Changes to a nanobody designed against an Actinomycetes cupin domain-containing protein

The nanobody covers a surface formed mainly by the N-terminal strands and adjoining loops of its target, a cupin domain-containing protein from Actinomycetes. This surface presents aromatic and aliphatic side chains, a proline, glutamates, a lysine and accessible backbone groups.

Target sequence: MSGLWRIGPEEGAEFPYKPADTDTFHVIEGEAELETPDGEKIEVVAGGIYSFPAGFTATWRTRSPFMKFFVVG

Starting nanobody sequence: QVQLQESGGGLVQAGGSLRLSCAASGFTDTDYYEGWYRQAPGKEREFVAWIDVDGDQWYADSVKGRFTISRDNAKNTVYLQMNSLKPEDTAVYYCARLIITSSGLRYYWGQGTQVTVSS

This is the structural model for those sequences.
């Protein structure tokens, strides 16, 4: 499955991130932080390509208007 | 149709404890997160805790070690146990259900319950 995923400033929310399958994405706009349960912080920023395996668990914190093109699976 | 109803808020002294409950009805989704947000006067609503259908839990840094989220599937009810309460925990606490879609997020909110922590 692939597509564009976005979250606006109004939603600028912290929410759980636990992909059901490997989530590979290219950040088109903005930045976010992923914080693991043990406190590791991972920045995802525009221009970057990131991949997180199925079952990866973190708190997603949106830092700006954010858009990514993703491929899951 | 769908409803989330909070209960258990109130006034408590610093160092005390409260347990919030959130009863859900009318939902048919099988893949969702349940949780709590809070909003203090003059501030934006902020994340407190989430639990997913597998029982995995997420907490804001400000509440880690003091708050515990849990779920009773038989009662379709989520709880937030709040221990070692501080005046800065004073807020309206909102129960939430989150569905992560292929294009964004969809939130459902309760009406909120006031928690006041006095020093």
């Amino acid at each position: 499955m692939s597509g564009l995923w976005r979250i606006g400033p109004e939603e600028g929310a912290e929410f759980p991130y636990k992909p059901a399958d490997t989530d590979t994405f290219h950040v088109i706009e903005g930045e976010a932080e992923l914080e693991t349960p043990d406190g590791e912080k991972i920045e995802v920023v525009a221009g970057g390509i990131y991949s997180f395996p199925a079952g990866f668990t973190a708190t997603w914190r949106t830092r700006s208007p954010f858009m990514k093109f993703f491929v899951v699976g | 149709q769908v409803q989330l109803q909070e209960s258990g808020g109130g006034l408590v002294q610093a160092g005390g404890s409260l347990r919030l409950s959130c009863a859900a009805s009318g939902f048919t989704d099988t893949d969702y997160y349940e949780g709590w947000y809070r909003q203090a006067p003059g501030k934006e609503r902020e994340f407190v805790a989430w639990i997913d259908v597998d029982g995995d839990q997420w907490y804001a840094d400000s509440v880690k070690g003091r708050f515990t989220i849990s779920r009773d599937n038989a009662k379709n009810t989520v709880y937030l146990q709040m221990n070692s309460l501080k005046p800065e925990d004073t807020a309206v606490y909102y129960c939430a259900r989150l569905i992560i879609t292929s294009s964004g997020l969809r939130y459902y909110w309760g009406q909120g319950t006031q928690v006041t922590v006095s020093s």

Numbering is sequential along each chain and follows no antibody scheme. Residues belong to the binder unless marked as the target's. All structures, and whether each change helps or harms binding, are computed predictions that have not been checked by experiment.

In the starting model, CDR3 lies against target Trp5, Arg6, Ile7 and Phe15. Aromatic residues of CDR1 and CDR2 gather around target Pro16, CDR2 aspartates pair with target Lys18, and the framework meets target Glu14.

1. Trp58→Ser, in CDR2, is predicted to be deleterious relative to the starting design. The tryptophan rests against target Pro16, Lys18 and Thr57 and hydrogen-bonds to the backbone of target Ala58. Serine is probably too small to span this patch, although the mutant cannot be placed reliably on the target. The starting design remains the running best.

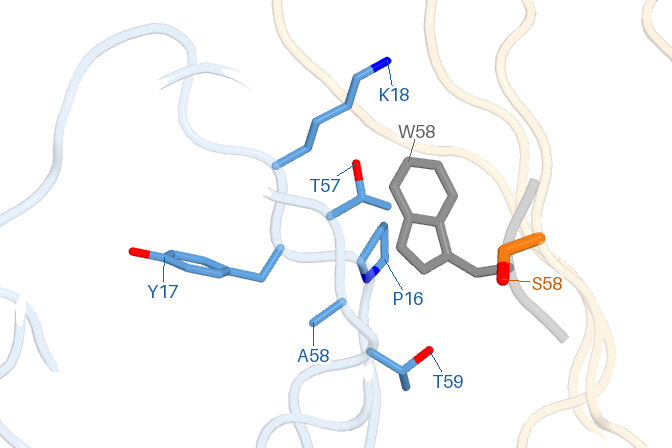
Trp58→Ser near target Pro16, Lys18, Thr57 and Ala58, with the old side chain in gray, the new one in orange and target residues in blue. These views use one predicted model apiece and draw its polar contacts as dashes; the discussion ignores those that don't recur across predictions.

2. Tyr33→Phe, in CDR1, comes out ahead in the prediction and becomes the running best. Both rings lie against target Pro16, so the contacts do not explain the gain. The hydroxyl may be costly to bury beside a nonpolar proline ring.

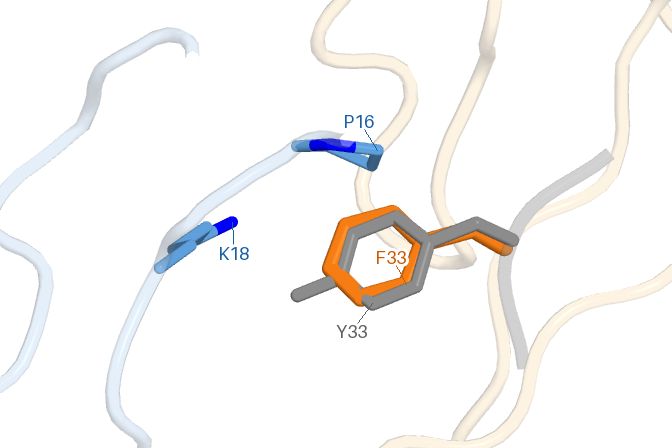
Tyr33→Phe beside target Pro16 and Lys18.

3. The CDR2 mutant Asp56→Ala underperforms in silico and is set aside. Aspartate forms a salt bridge with target Lys18, whereas alanine only grazes it. This charge appears to matter even though Asp52 and Asp54 are available to the same lysine.

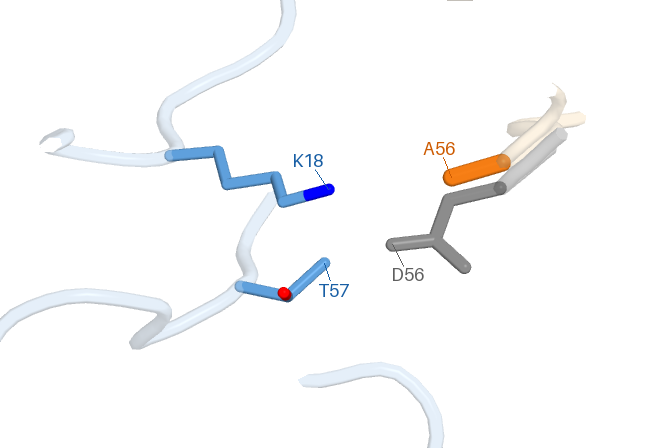
Asp56→Ala with target Lys18 and Thr57.

4. Together, Phe33→Tyr in CDR1 and Gly55→Asp in CDR2 come out behind in the prediction, and neither is kept. Position 33 still meets target Pro16, and position 55 has no persistent target contact as either residue. The restored hydroxyl is a plausible cause given mutant 2, but replacing a flexible glycine may also strain the loop.

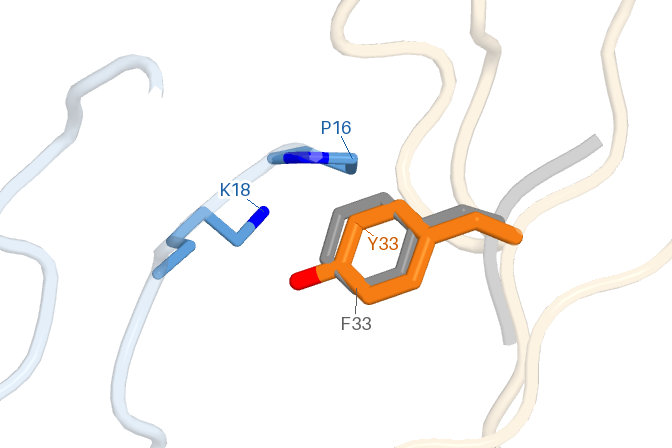
Phe33→Tyr next to target Pro16 and Lys18.

5. Leu105→Met, in CDR3, is predicted to be neutral, so leucine stays. Either side chain nestles against target Trp5, Ile7 and Phe15, suggesting that this hydrophobic patch accepts different nonpolar shapes of similar size.

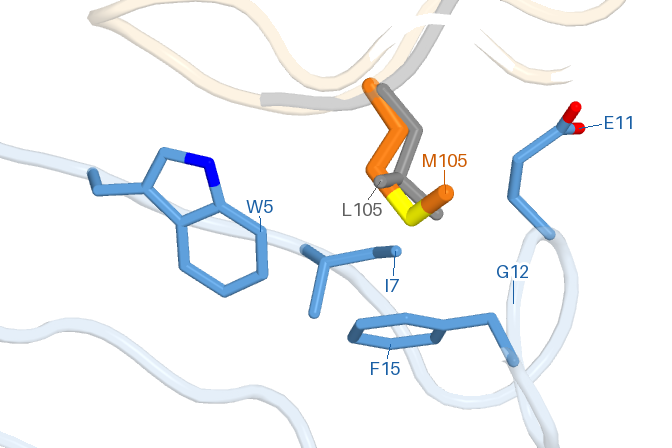
Leu105→Met among target Trp5, Ile7 and Phe15.

6. With Thr101→Leu and Ser103→Thr, both in CDR3, the mutant outperforms the running best in silico, and both changes are carried forward. Before and after, the backbone at 101 hydrogen-bonds to target Trp5, and that at 103 to the backbone of target Arg6. These unchanged contacts leave the gain unexplained. The new side chains may favor the bound loop conformation, but neither can be credited separately.

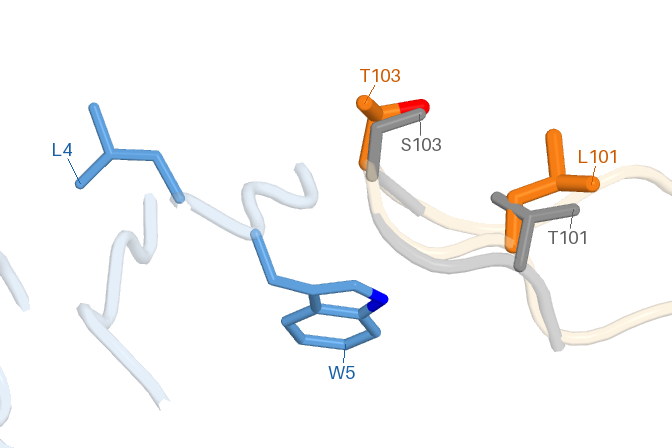
Thr101→Leu and Ser103→Thr alongside target Leu4 and Trp5.

7. Leu105→Gly falls far behind in the prediction and is discarded. Glycine has no side chain to take the place of leucine against target Trp5, Ile7 and Phe15, and no dependable binding pose emerges. Since methionine is tolerated, the likely cause is lost nonpolar bulk, perhaps compounded by a looser CDR3.

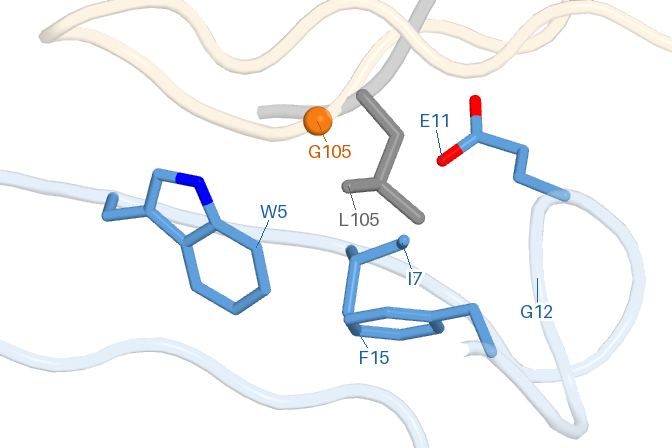
Leu105→Gly with target Trp5, Ile7 and Phe15.

8. Combining Asp54→Tyr in CDR2 with Leu105→Asp in CDR3 is predicted to be strongly deleterious, and the running best stands. The first change removes a carboxylate paired with target Lys18, while the second introduces one where leucine meets target Trp5, Ile7 and Phe15. The mutant's placement is uncertain. A lost salt bridge and a charge on a hydrophobic patch could both contribute.

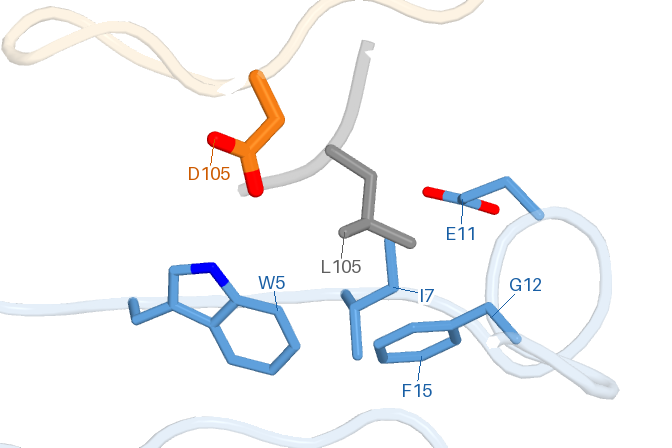
Leu105→Asp near target Trp5, Ile7 and Phe15, with the mutant superimposed on the earlier design's pose.

9. Leu101→Gly underperforms in silico, so leucine is retained. The backbone at 101 keeps its hydrogen bond to target Trp5, but nearby Gly104 loses its own to the same residue. The leucine side chain may therefore act indirectly, restraining CDR3 so that neighboring backbone groups stay aligned with the target.

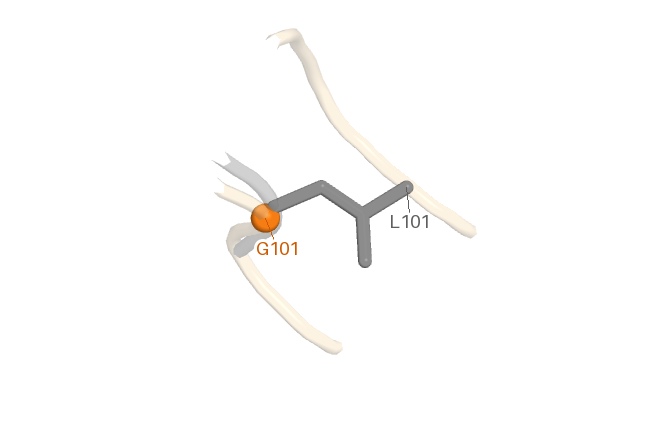
Leu101→Gly, with no target residue near enough to be drawn.

10. The mutant carrying Trp50→Val in CDR2 and Leu105→Arg in CDR3 comes out far behind in the prediction and is dropped. In the running best, Trp50 touches target Pro16 and Leu105 covers the hydrophobic patch, but the mutant's contacts cannot be assigned with confidence. Arginine is plausibly a poor match for that nonpolar surface, though this pair alone does not show which change is responsible.

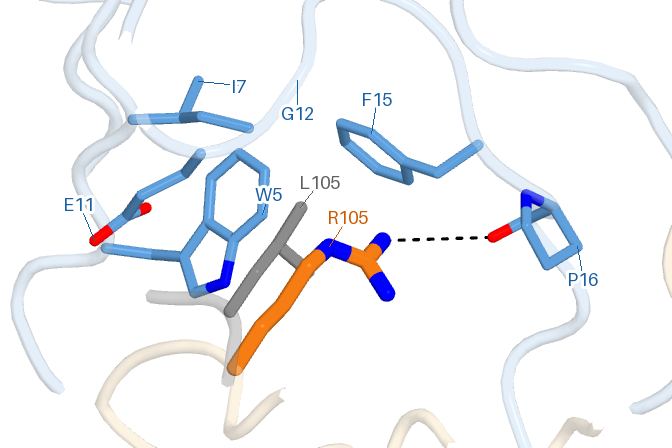
Leu105→Arg near target Trp5, Ile7, Phe15 and Pro16.

11. Ile100→Tyr, in CDR3, is predicted to be beneficial and joins the running best. Isoleucine contacts only target Phe15. Tyrosine keeps that contact, reaches target Trp5 and hydrogen-bonds to the backbone of target Pro16. A ring with a polar tip seems well suited to a site where aromatic side chains adjoin accessible backbone.

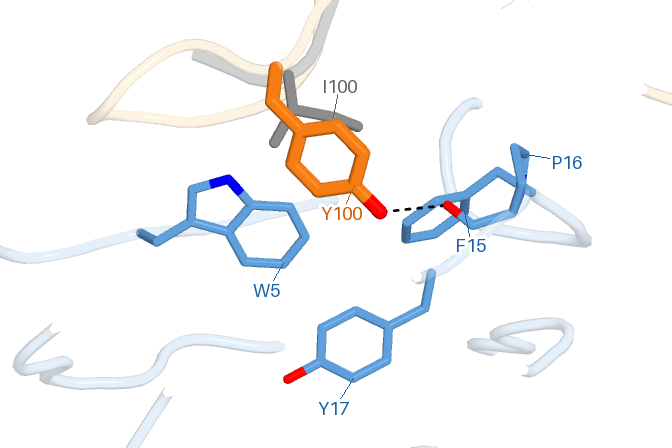
Ile100→Tyr with target Trp5, Phe15, Pro16 and Tyr17.

12. Asp54→Glu, in CDR2, comes out about level in the prediction and is not adopted. The salt bridge to target Lys18 persists, presumably because the flexible lysine accommodates the longer acid.

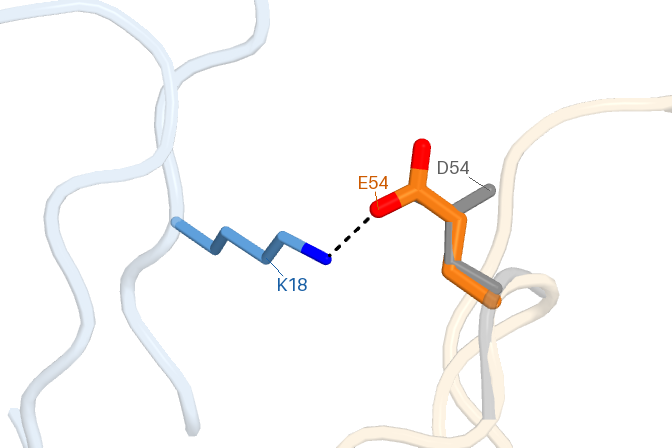
Asp54→Glu beside target Lys18.

13. The CDR3 change Tyr107→Glu underperforms by a wide margin in silico and is not kept. Tyrosine lies against target Glu11 and hydrogen-bonds to its backbone. Glutamate still touches that residue but bonds to the backbone of target Gly12 instead. Tyr100 and Leu105 both lose target Trp5, while Trp50 gains contacts with target Glu14, Phe15 and Thr59. Repulsion between the neighboring acids may shift the binder away from its hydrophobic contacts.

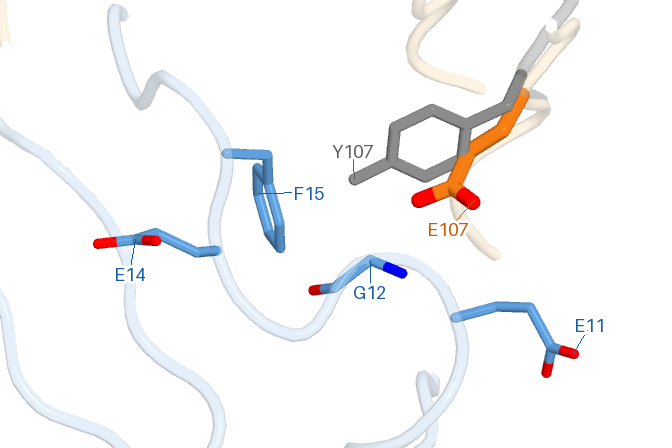
Tyr107→Glu near target Glu11, Gly12, Glu14 and Phe15.

14. Trp58→Gln is predicted to be strongly deleterious, and tryptophan stays. Its contacts with target Pro16, Lys18, Thr57 and Ala58 give way to glutamine hydrogen bonds with target Thr36 and Thr59 and packing against target Pro37. Trp50 also gains a hydrogen bond to target Thr59, but Leu98 loses target Pro16, and Tyr100 loses target Trp5 and Phe15. Together with the serine mutant, this suggests that smaller polar residues cannot seat the binder as the broad indole does.

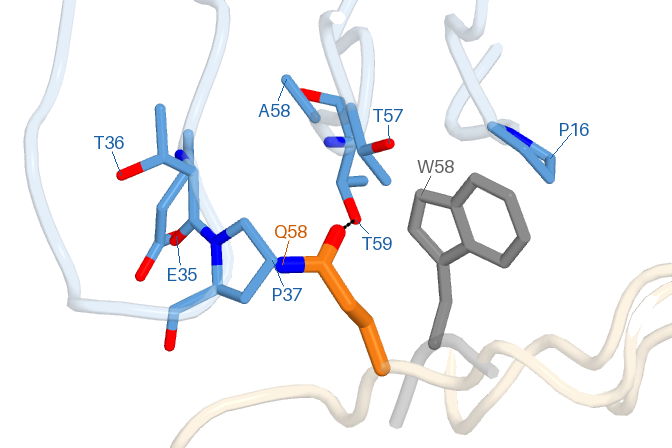
Trp58→Gln with target Pro16, Thr36, Pro37, Ala58 and Thr59.

15. Trp50→Val, on its own, comes out ahead in the prediction and is carried forward. Valine maintains the contact with target Pro16, while Leu98 loses target Phe15 and Pro16, and Leu105 loses target Trp5. These losses do not account for the gain, although a smaller side chain might relieve crowding. The result points to Arg105 as the likely liability in mutant 10, with the caveat that position 100 has since changed.

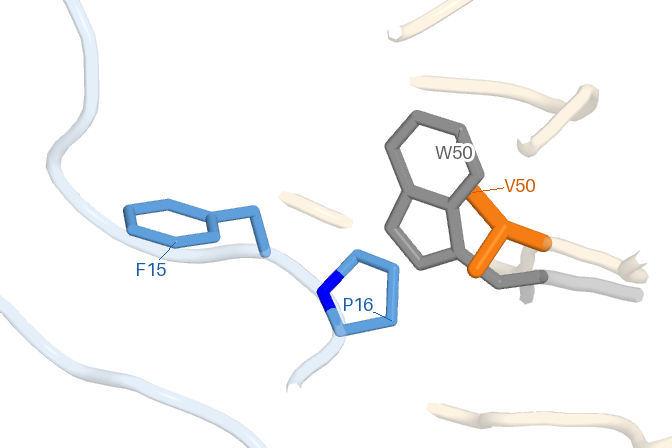
Trp50→Val next to target Phe15 and Pro16.

16. Paired in CDR3, Tyr100→Phe and Ser102→Gly underperform heavily in silico, and neither is retained. Phenylalanine still meets target Trp5 and Phe15 but lacks the hydrogen bond to the backbone of target Pro16. Position 102 only brushes target Leu4, Trp5 and Phe70, and as glycine it loses a marginal contact with target Met1. The missing hydroxyl, added loop flexibility or both may be responsible.

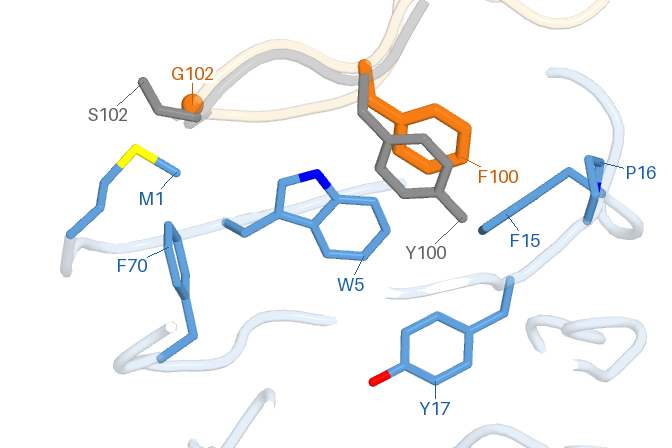
Tyr100→Phe and Ser102→Gly with target Met1, Trp5, Phe15, Pro16 and Phe70.

17. Phe33→Tyr, made alone, is predicted to be strongly deleterious, leaving the running best unchanged. Either ring contacts target Pro16, so the contacts again offer no explanation. The direction agrees with mutants 2 and 4 and supports the inference that a hydroxyl is poorly accommodated here.

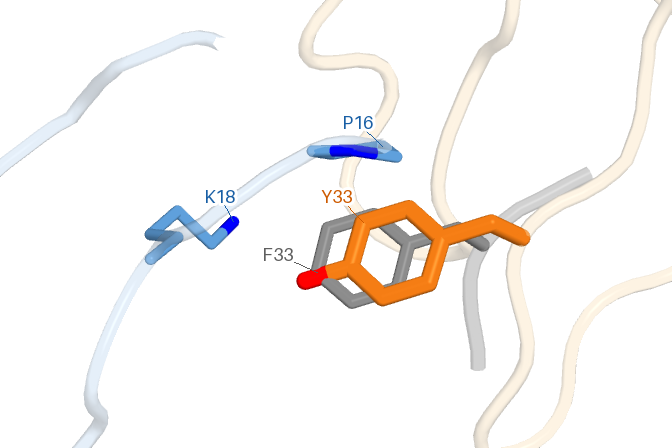
Phe33→Tyr alongside target Pro16 and Lys18.

The best design overall carries Tyr33→Phe, Trp50→Val, Ile100→Tyr, Thr101→Leu and Ser103→Thr. It comes out far ahead of the starting design in the prediction, and its interface is modelled with confidence.

Final nanobody sequence: QVQLQESGGGLVQAGGSLRLSCAASGFTDTDYFEGWYRQAPGKEREFVAVIDVDGDQWYADSVKGRFTISRDNAKNTVYLQMNSLKPEDTAVYYCARLIYLSTGLRYYWGQGTQVTVSS

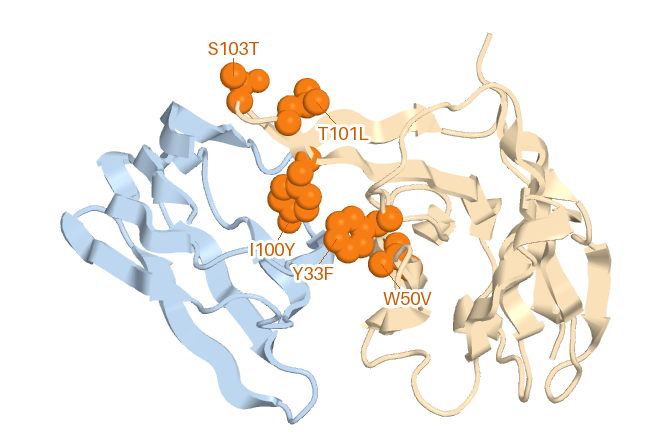
The whole final complex, with the target in pale blue, the binder in pale orange and side chains that differ from the start as orange spheres.

Around target Pro16 and Lys18, the predictions favor nonpolar packing bordered by negative charge. Tryptophan is preferred at 58, phenylalanine over tyrosine at 33, and valine over tryptophan at 50. Acids at 52, 54 and 56 engage the lysine, with aspartate and glutamate about equivalent at 54. Framework Tyr37 and Phe47 contact target Glu14, though they, like Asp52, are untested.

Along the target surface from Trp5 to Phe15, the predictions favor a CDR3 with leucine or methionine at 105, tyrosine at 107, and a tyrosine at 100 that combines aromatic packing with a hydrogen bond to target backbone. Leu101 and Thr103 are favored as a pair in the segment whose backbone bonds to target Trp5 and Arg6. The predictions disfavor smaller polar residues at 58, removal of the acid at 56, glycine at 101 or 105, glutamate at 107 and, on the evidence of paired changes only, either charge at 105.